# Reviewing a nanobody interface against NATD1

Target, Protein NATD1 from Braconidae (possibly a single domain of it): MNTSTLFISHFSRIIIQTRCLFGVHHNPKRQIFYIKLNNNERATLLYKKNDNILDIKSVYVPEEYENRGIARLLAEAAFTYAIKENFNLILTCKYTQRVYEKIKSPELEDRVIGPLNLLKPL

Starting nanobody: QVQLQESGGGLVQAGGSLRLSCAASGNIFRIGSAGWYRQAPGKEREFVAAIAPQGTTLYADSVKGRFTISRDNAKNTVYLQMNSLKPEDTAVYYCASIARGYWGQGTQVTVSS

The two are predicted to dock like this:
């Protein structure tokens, strides 16, 4: 393993805990991460990349698949992508803000530059 | 604990300039991604500008071309150069460590017509 081991270790911990979360796919042309679900459904994370900034816009998980860690796996995949590609992050999606707060590290903290109006009050 | 201290506010005529500074304390504390926000009386706090440690910047549309955010990582300090000031820029300006959620105490900027 090389510099990618941190990506794999983070995902491996999730995979060990939840058997159904394999196969996070990334379509950079459509700017999505997704997981294929039963019944031809998908859970998706949408982002918009402008220059060196990746703005995570939303996460969608079908109702019957909620509360299984699927949205968190998508958020973590997007965070890992930004770290690997050296992007800065805007977390417009409120769910991904909550995930960030739970798992934040110095490297993630140094990359998050927004949302523009969601800093904690004094 | 983390402390952010703004300075450089004051009274200035329209068309004038001010430079705000935001310093963070402590050897092990890094300001990280930082921003300037402002709040005028009776209004909500609004975004002004942000800068990441990597140098990426963002500006509110209302200040683009007039304000410049910069940083000196060696001094753990962030700056806001404000040029061509307008009365509408009158507000308390707050520095923030965006990703860490810490705010400074604020510095008053008053732009007279």
């Amino acid at each position: 393993m090389n510099t990618s081991t941190l990506f794999i270790s983070h995902f491996s911990r999730i995979i060990i805990q939840t058997r159904c979360l394999f196969g996070v796919h990334h379509n950079p042309k459509r700017q999505i991460f997704y997981i294929k679900l039963n019944n031809n459904e998908r859970a998706t994370l949408l982002y918009k990349k402008n220059d060196n900034i990746l703005d995570i816009k939303s996460v969608y998980v079908p109702e019957e698949y909620e509360n299984r860690g699927i949205a968190r796996l998508l958020a973590e995949a997007a965070f890992t992508y930004a770290i690997k590609e050296n992007f800065n992050l805007i977390l417009t999606c409120k769910y991904t803000q909550r995930v960030y707060e739970k798992i934040k590290s110095p490297e993630l903290e140094d990359r998050v530059i927004g949302p523009l109006n969601l800093l904690k009050p004094l | 604990q983390v402390q952010l201290q703004e300075s450089g506010g004051g009274l200035v005529q329209a068309g004038g300039s001010l430079r705000l500074s935001c310093a963070a304390s402590g050897n092990i504390f890094r300001i990280g991604s930082a921003g300037w926000y402002r709040q005028a009386p009776g209004k909500e706090r609004e975004f002004v500008a942000a800068i990441a440690p990597q140098g990426t910047t963002l500006y509110a549309d209302s200040v683009k071309g007039r304000f410049t955010i910069s940083r000196d990582n060696a001094k753990n300090t962030v700056y806001l150069q404000m040029n061509s000031l307008k009365p509408e820029d009158t507000a308390v300006y707050y520095c923030a460590s965006i990703a860490r959620g810490y705010w400074g105490q604020g510095t008053q900027v008053t732009v007279s017509s």

The site lay mainly along the target's C-terminal stretch, running from acidic Glu109 and Asp110, through a loop carrying Val112 and Ile113, to hydrophobic Leu116, Leu119 and Pro121. Target Ile53 and Asn88 contributed from strands. The nanobody initially met this surface with all three CDRs and several framework residues. Numbering is sequential along each chain and follows no antibody scheme.

All structures and effects on binding were computed, and none was measured. Each trial was compared with the parent, the best design up to that point.

## Trial 1: Ser33→Val/Ile98→Val

Ser33→Val/Ile98→Val probably improved binding greatly. In CDR1, Ser33 had hydrogen-bonded to the backbone of target Asp110 and Val112, whereas valine simply rested against Asp110. In CDR3, residue 98 exchanged target Ile113 for Leu119.

The pose shifted. Framework Tyr37 left target Leu116, reached Pro121 and hydrogen-bonded to the Leu119 backbone, while framework Phe47 also gained Leu119. Better hydrophobic seating may have outweighed the lost hydrogen bonds, including one between binder Ala99 and target Tyr100. Neither valine was tested alone, and the pair became the parent.

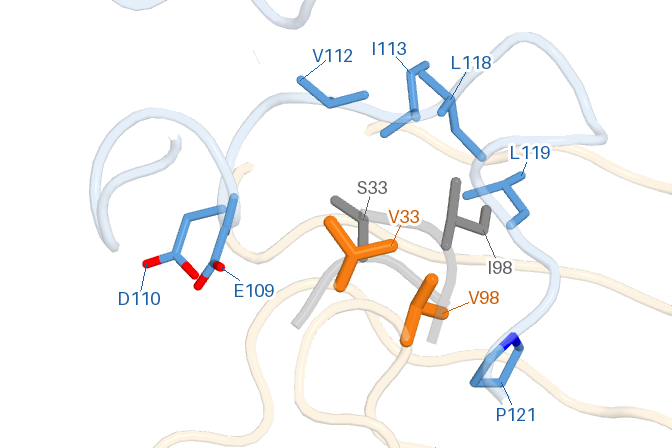
Ser33→Val/Ile98→Val near target Asp110, Ile113 and Leu119, with old side chains gray, new ones orange and target residues blue. Each close-up shows one of several predicted models, with close polar atoms joined by dashes; the discussion ignores those that don't recur across predictions.

## Trial 2: Val33→Leu/Gln54→Ile

The Val33→Leu/Gln54→Ile form was predicted to grip the target far less tightly, and it had no reliable pose. In the parent, CDR2 Gln54 hydrogen-bonded to target Asn88 and the Asp110 backbone, which an isoleucine side chain cannot do. Leucine may also have been too long for Val33's place beside target Asp110.

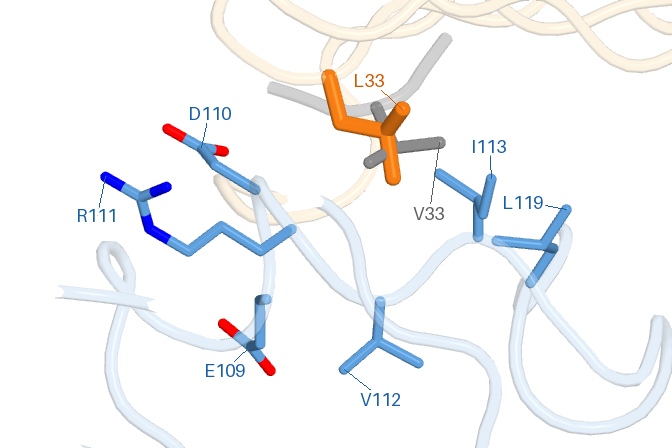
Val33→Leu near target Glu109, Asp110 and Val112.

## Trial 3: Pro53→Arg/Gln54→Glu

For the Pro53→Arg/Gln54→Glu variant, binding probably deteriorated sharply, with no convincing complex emerging. CDR2 Pro53 had lain against target Asp110. Arginine offered that residue a complementary charge but gave up the ring that restrains the loop. Glutamate kept the shape of Gln54 while losing its hydrogen-bond donor and bringing negative charge near the target's aspartate.

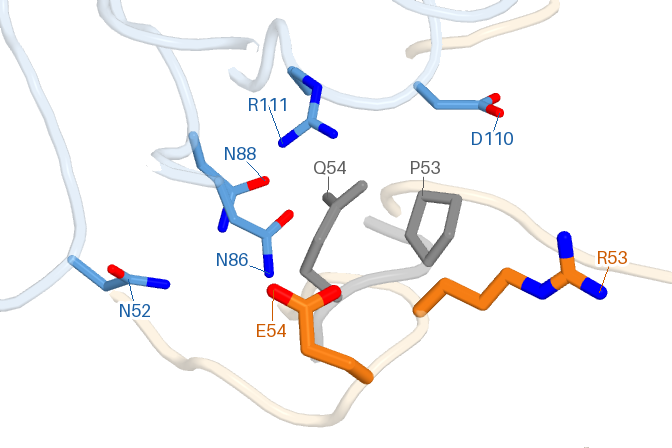
Pro53→Arg/Gln54→Glu near target Asn88, Asp110 and Arg111.

## Trial 4: Gly32→Asn/Ala99→Tyr

Gly32→Asn/Ala99→Tyr probably impaired binding. Like glycine, CDR1 Asn32 only grazed target Asp110. In CDR3, tyrosine kept Ala99's contact with target Glu109, added Tyr100 and Val112, and hydrogen-bonded to the Val112 backbone. However, target Asp110 lost both its contact with binder Val33 and its salt bridge with binder Arg100, which may have cost more than the ring gained.

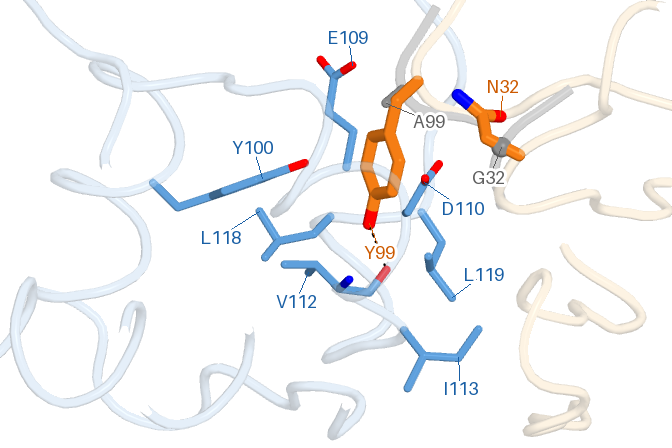
Gly32→Asn/Ala99→Tyr near target Tyr100, Glu109, Asp110 and Val112.

## Trial 5: Val98→Tyr/Ala99→Asn

The Val98→Tyr/Ala99→Asn form was expected to hold the target less tightly. Tyr98 retained target Leu119 and extended to Pro121, while Asn99 stayed against target Glu109 and hydrogen-bonded to Asp110. Binder Val33 gained target Ile113, although binder Gln54 no longer nestled against target Asn88. These mostly added contacts did not explain the decline.

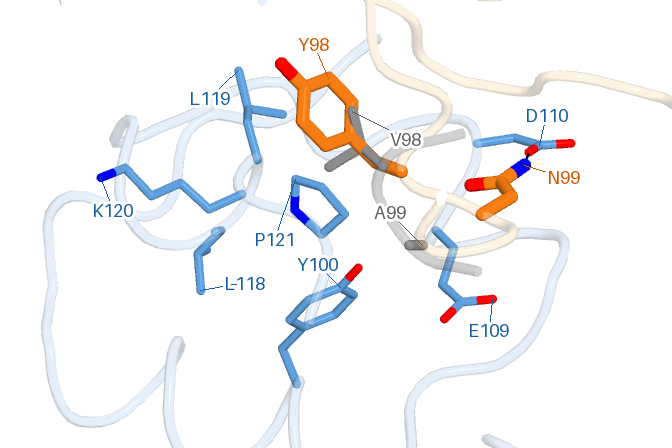
Val98→Tyr/Ala99→Asn near target Glu109, Asp110, Leu119 and Pro121.

## Trial 6: Gly32→Asp/Pro53→Ser

For the Gly32→Asp/Pro53→Ser variant, predicted binding fell steeply, and the nanobody could not be placed reliably. Both original residues bordered target Asp110, glycine only lightly. An aspartate there may have been repelled, and serine may have loosened the loop that proline had stiffened.

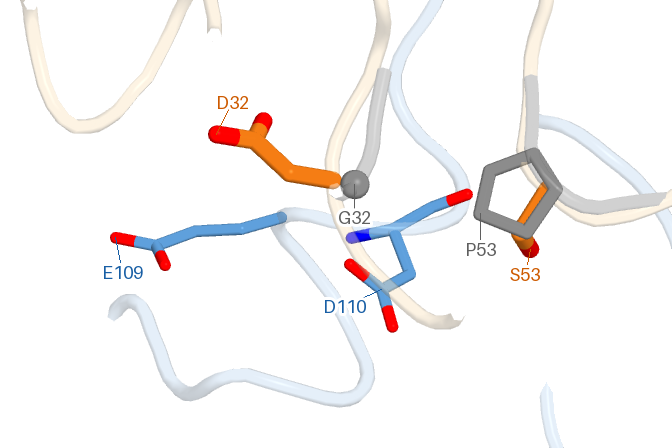
Gly32→Asp/Pro53→Ser laid onto the parent's pose, near target Glu109 and Asp110.

## Trial 7: Pro53→Gly/Arg100→His

Pro53→Gly/Arg100→His probably weakened binding severely, leaving the pose undetermined. Both mutations removed partners of target Asp110. Glycine had no side chain to replace the proline ring, and histidine, shorter and mostly neutral, was unlikely to sustain the salt bridge made by CDR3 Arg100.

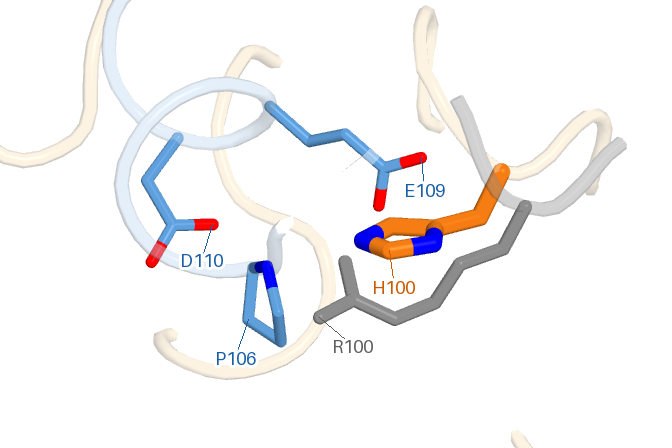
Arg100→His near target Pro106, Glu109 and Asp110.

## Trial 8: Leu58→Asn/Ala99→Tyr

The Leu58→Asn/Ala99→Tyr form was predicted to grip the target more tightly. CDR2 Leu58 had only skimmed target Ile113, Leu116 and Leu119, whereas asparagine hydrogen-bonded to the Ile113 backbone and settled against Leu119. Tyr99 again lay along target Glu109 and Val112 and bonded to the Val112 backbone. Framework Arg45 also gained target Pro121.

Unlike in trial 4, the contacts with target Asp110 survived. The contrast could reflect harm from Asn32, help from Asn58, or both, so the tyrosine's own contribution remained unresolved. This variant became the parent.

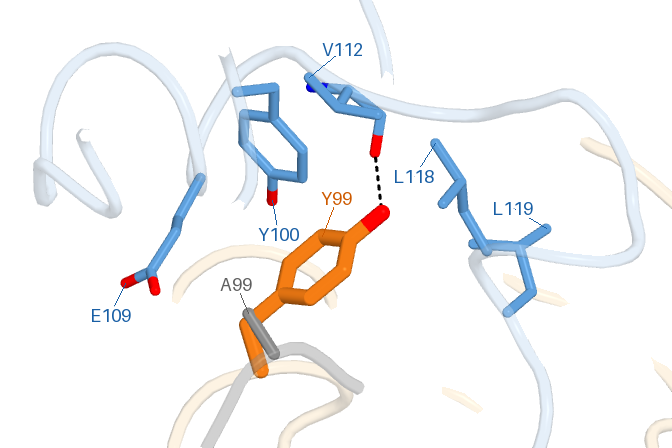
Ala99→Tyr near target Tyr100, Glu109 and Val112.

## Trial 9: Asn58→Gly/Tyr59→Arg

For the Asn58→Gly/Tyr59→Arg variant, binding probably deteriorated. Glycine lost the hydrogen bond to target Ile113 and the contact with Leu119. CDR2 residue 59 only brushed target Leu116 as either tyrosine or arginine, so the missing asparagine was the likelier cause.

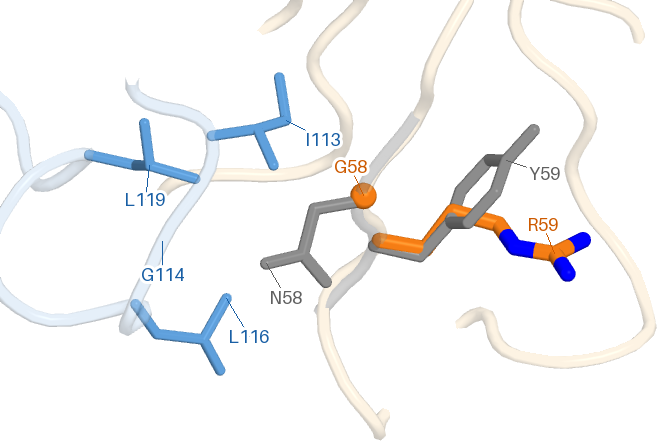
Asn58→Gly/Tyr59→Arg near target Ile113, Leu116 and Leu119.

## Trial 10: Gly32→Ser/Gly101→Lys

Gly32→Ser/Gly101→Lys probably impaired binding greatly. Ser32 remained at the fringe of target Asp110, and CDR3 Lys101 reached target Leu122 where glycine had made no lasting contact. New hydrogen bonds joined binder Gln54 to target Asn86 and binder Tyr99 to the target Leu118 backbone. Yet binder Val33, Pro53 and Gln54 all lost their hold on target Asp110, suggesting that this anchor mattered more than the additions.

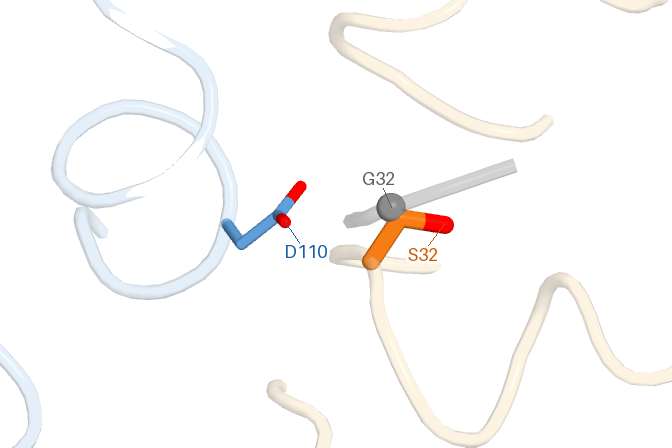
Gly32→Ser beside target Asp110.

## Trial 11: Thr56→Ile/Arg100→Glu

The Thr56→Ile/Arg100→Glu form was predicted to bind far more weakly and lacked a credible pose. CDR2 Thr56 had touched target Ile53 and hydrogen-bonded to Asn88. Isoleucine preserved its branching but removed the hydroxyl. Glutamate at binder position 100 put a like charge where arginine had paired with target Asp110.

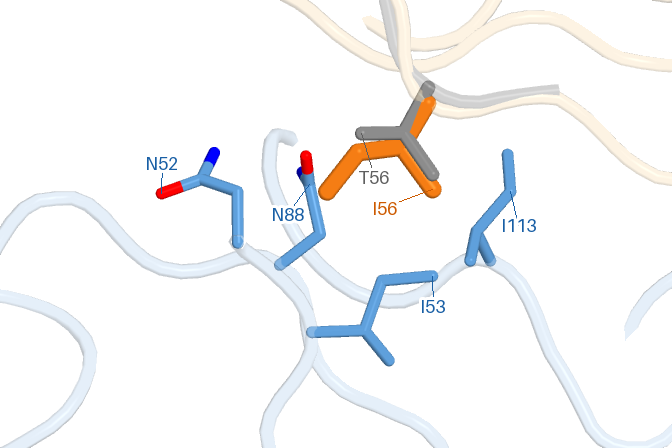
Thr56→Ile laid onto the parent's pose, near target Ile53 and Asn88.

## Trial 12: Tyr99→Glu/Gly101→Met

For the Tyr99→Glu/Gly101→Met variant, binding probably worsened greatly. Glu99 formed a salt bridge with target Lys104, but it sat close to negatively charged Glu109 and lost the tyrosine's hold on Val112. Met101 touched target Leu122, as lysine had. Once again, binder Gln54 lost its bond to the target Asp110 backbone, hinting that a side chain at 101 might disturb distant contacts.

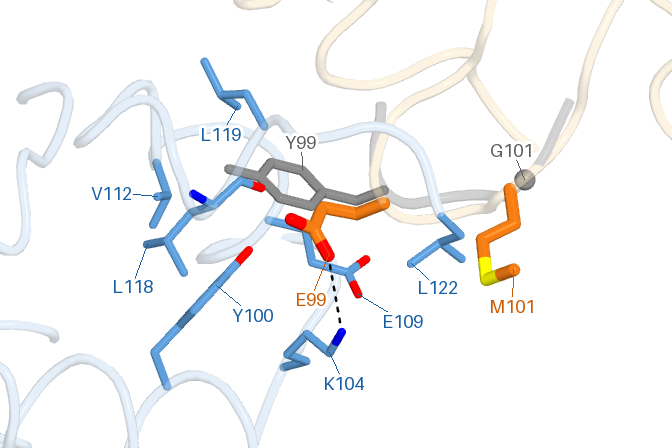
Tyr99→Glu/Gly101→Met near target Lys104, Glu109, Val112 and Leu122.

## Trial 13: Gln54→Gly/Tyr99→Pro

Gln54→Gly/Tyr99→Pro probably damaged binding severely, and no dependable pose remained. Glycine removed the amide linking target Asn88 and Asp110. Proline could hardly match the tyrosine's reach to target Val112 and may also have bent CDR3.

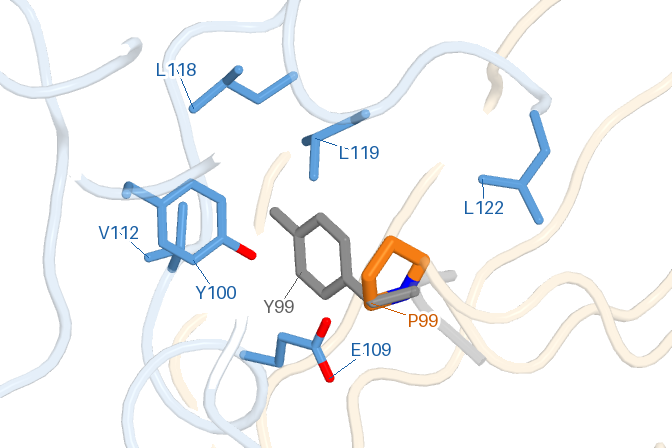
Tyr99→Pro laid onto the parent's pose, near target Glu109 and Val112.

## Trial 14: Gln54→His/Val98→Lys

The Gln54→His/Val98→Lys form was expected to hold the target far less tightly, and its placement was uncertain. Histidine can hydrogen-bond, but its ring may not have spanned target Asn88 and Asp110 as glutamine did. Lysine introduced a charge where valine had made a hydrophobic contact with target Leu119.

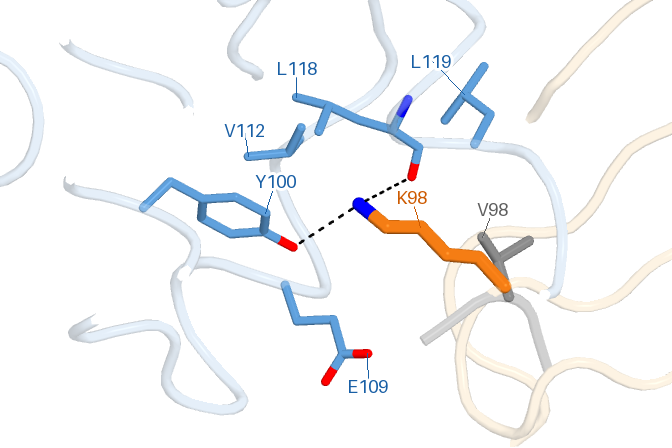
Val98→Lys near target Val112, Leu118 and Leu119.

## Trial 15: Ile51→Phe/Pro53→Asn

For the Ile51→Phe/Pro53→Asn variant, predicted binding dropped sharply, without a trustworthy pose. CDR2 Ile51 had scarcely met target Ile113, so a bulkier ring may have acted mainly on the nanobody's own packing. Asparagine replaced the rigid proline beside target Asp110 with a more flexible, polar residue.

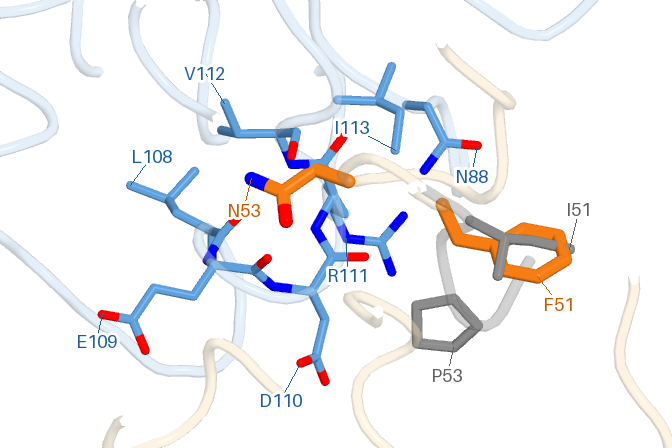
Ile51→Phe/Pro53→Asn laid onto the parent's pose, near target Asp110 and Ile113.

## Trial 16: Gly32→Asn/Tyr99→Leu

Gly32→Asn/Tyr99→Leu probably impaired binding greatly. The nanobody adopted a different pose, with Leu99 against target Glu76, Phe79 and Thr80, and Asn32 loosely near target Arg72, Glu76 and Ile103. Leucine could not supply the tyrosine's hydrogen bond to target Val112, but Asn32 had also accompanied a decline in trial 4, so either could have contributed.

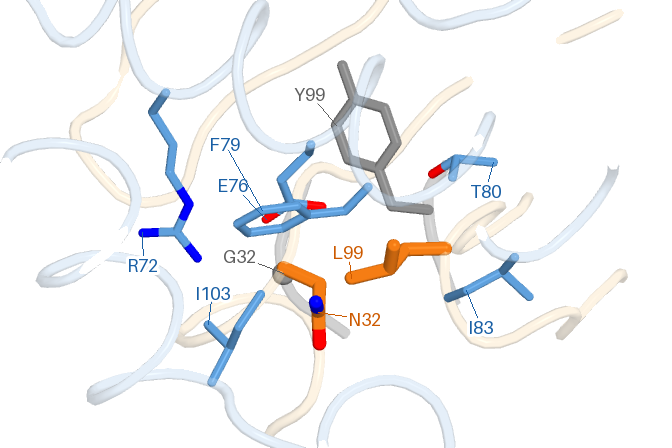
Gly32→Asn/Tyr99→Leu near target Glu76, Phe79 and Thr80, with the parent laid onto the variant's pose.

## Trial 17: Val33→Arg/Thr56→Tyr

The Val33→Arg/Thr56→Tyr form was predicted to grip the target much less tightly. Arg33 made a salt bridge with target Glu109 and hydrogen bonds to Glu109 and Asp110. However, the pose shifted, Tyr56 kept only glancing contacts around target Ile53, and both binder residues 54 and 56 lost target Asn88. The larger side chains may have pried CDR2 from its seat.

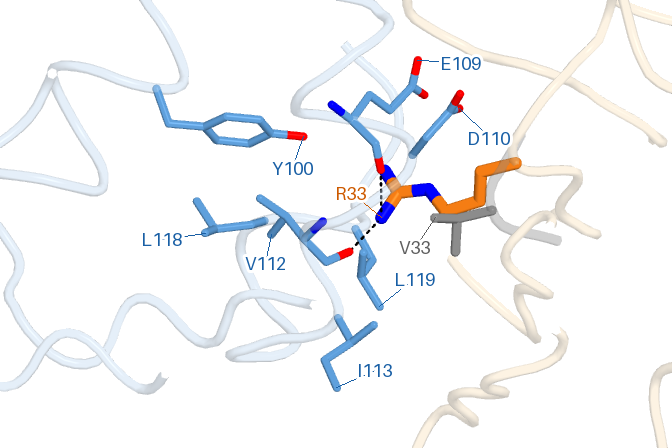
Val33→Arg near target Glu109, Asp110 and Val112.

## Trial 18: Pro53→Tyr/Tyr99→Arg

For the Pro53→Tyr/Tyr99→Arg variant, binding probably deteriorated. Residue 53 traded its side-chain contact with target Asp110 for a hydrogen bond between backbones. Arg99 formed salt bridges with target Glu101 and Glu109 but gave up Val112. Binder Gln54 also lost target Asn88, and binder Arg45 lost target Pro121. The new charge pairs apparently did not compensate.

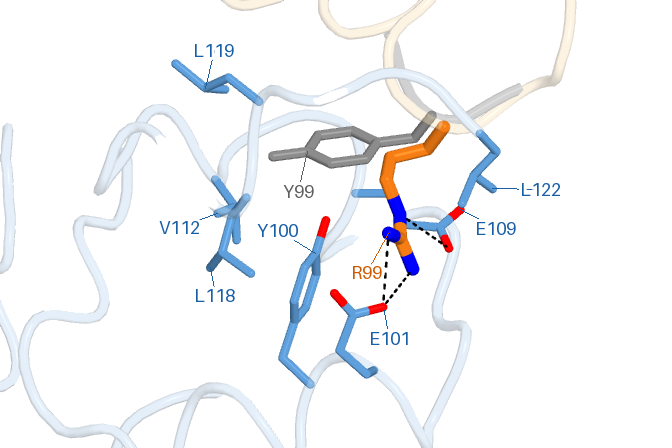
Tyr99→Arg near target Glu101, Glu109 and Val112.

## The final design

The best design came from trial 8 and carried Ser33→Val/Leu58→Asn/Ile98→Val/Ala99→Tyr. Its interface was modelled with confidence, and its predicted binding was far better than that of the starting nanobody.

Final sequence: QVQLQESGGGLVQAGGSLRLSCAASGNIFRIGVAGWYRQAPGKEREFVAAIAPQGTTNYADSVKGRFTISRDNAKNTVYLQMNSLKPEDTAVYYCASVYRGYWGQGTQVTVSS

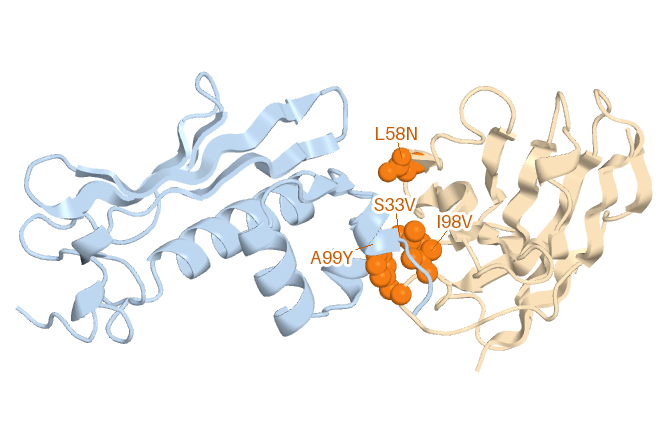
The final complex, with the target pale blue, the binder pale orange and side chains that differ from the start as orange spheres.

## What this target wants from a binder

The predictions favored surrounding target Asp110 with compact Val33, rigid Pro53, the amide of Gln54 and positively charged Arg100. They also favored side chains that hydrogen-bonded to target Asn88, namely Gln54 and small Thr56. The target's loop backbone offered further partners, with Ile113 suited to the short amide of binder Asn58 and Val112 to the long aromatic reach of binder Tyr99. Small, hydrophobic Val98 and framework Tyr37, Arg45, Phe47 and Trp103 covered the target's patch from Leu116 to Pro121.

The predictions disfavored replacing binder Pro53 or Gln54, adding side chains at Gly32 or Gly101, and placing acids near target Glu109 and Asp110. Because mutations came in pairs, these preferences remained inferences. Across the trials, new salt bridges and extra contacts did not improve predicted binding when they came at the expense of the hold on target Asp110 or Asn88.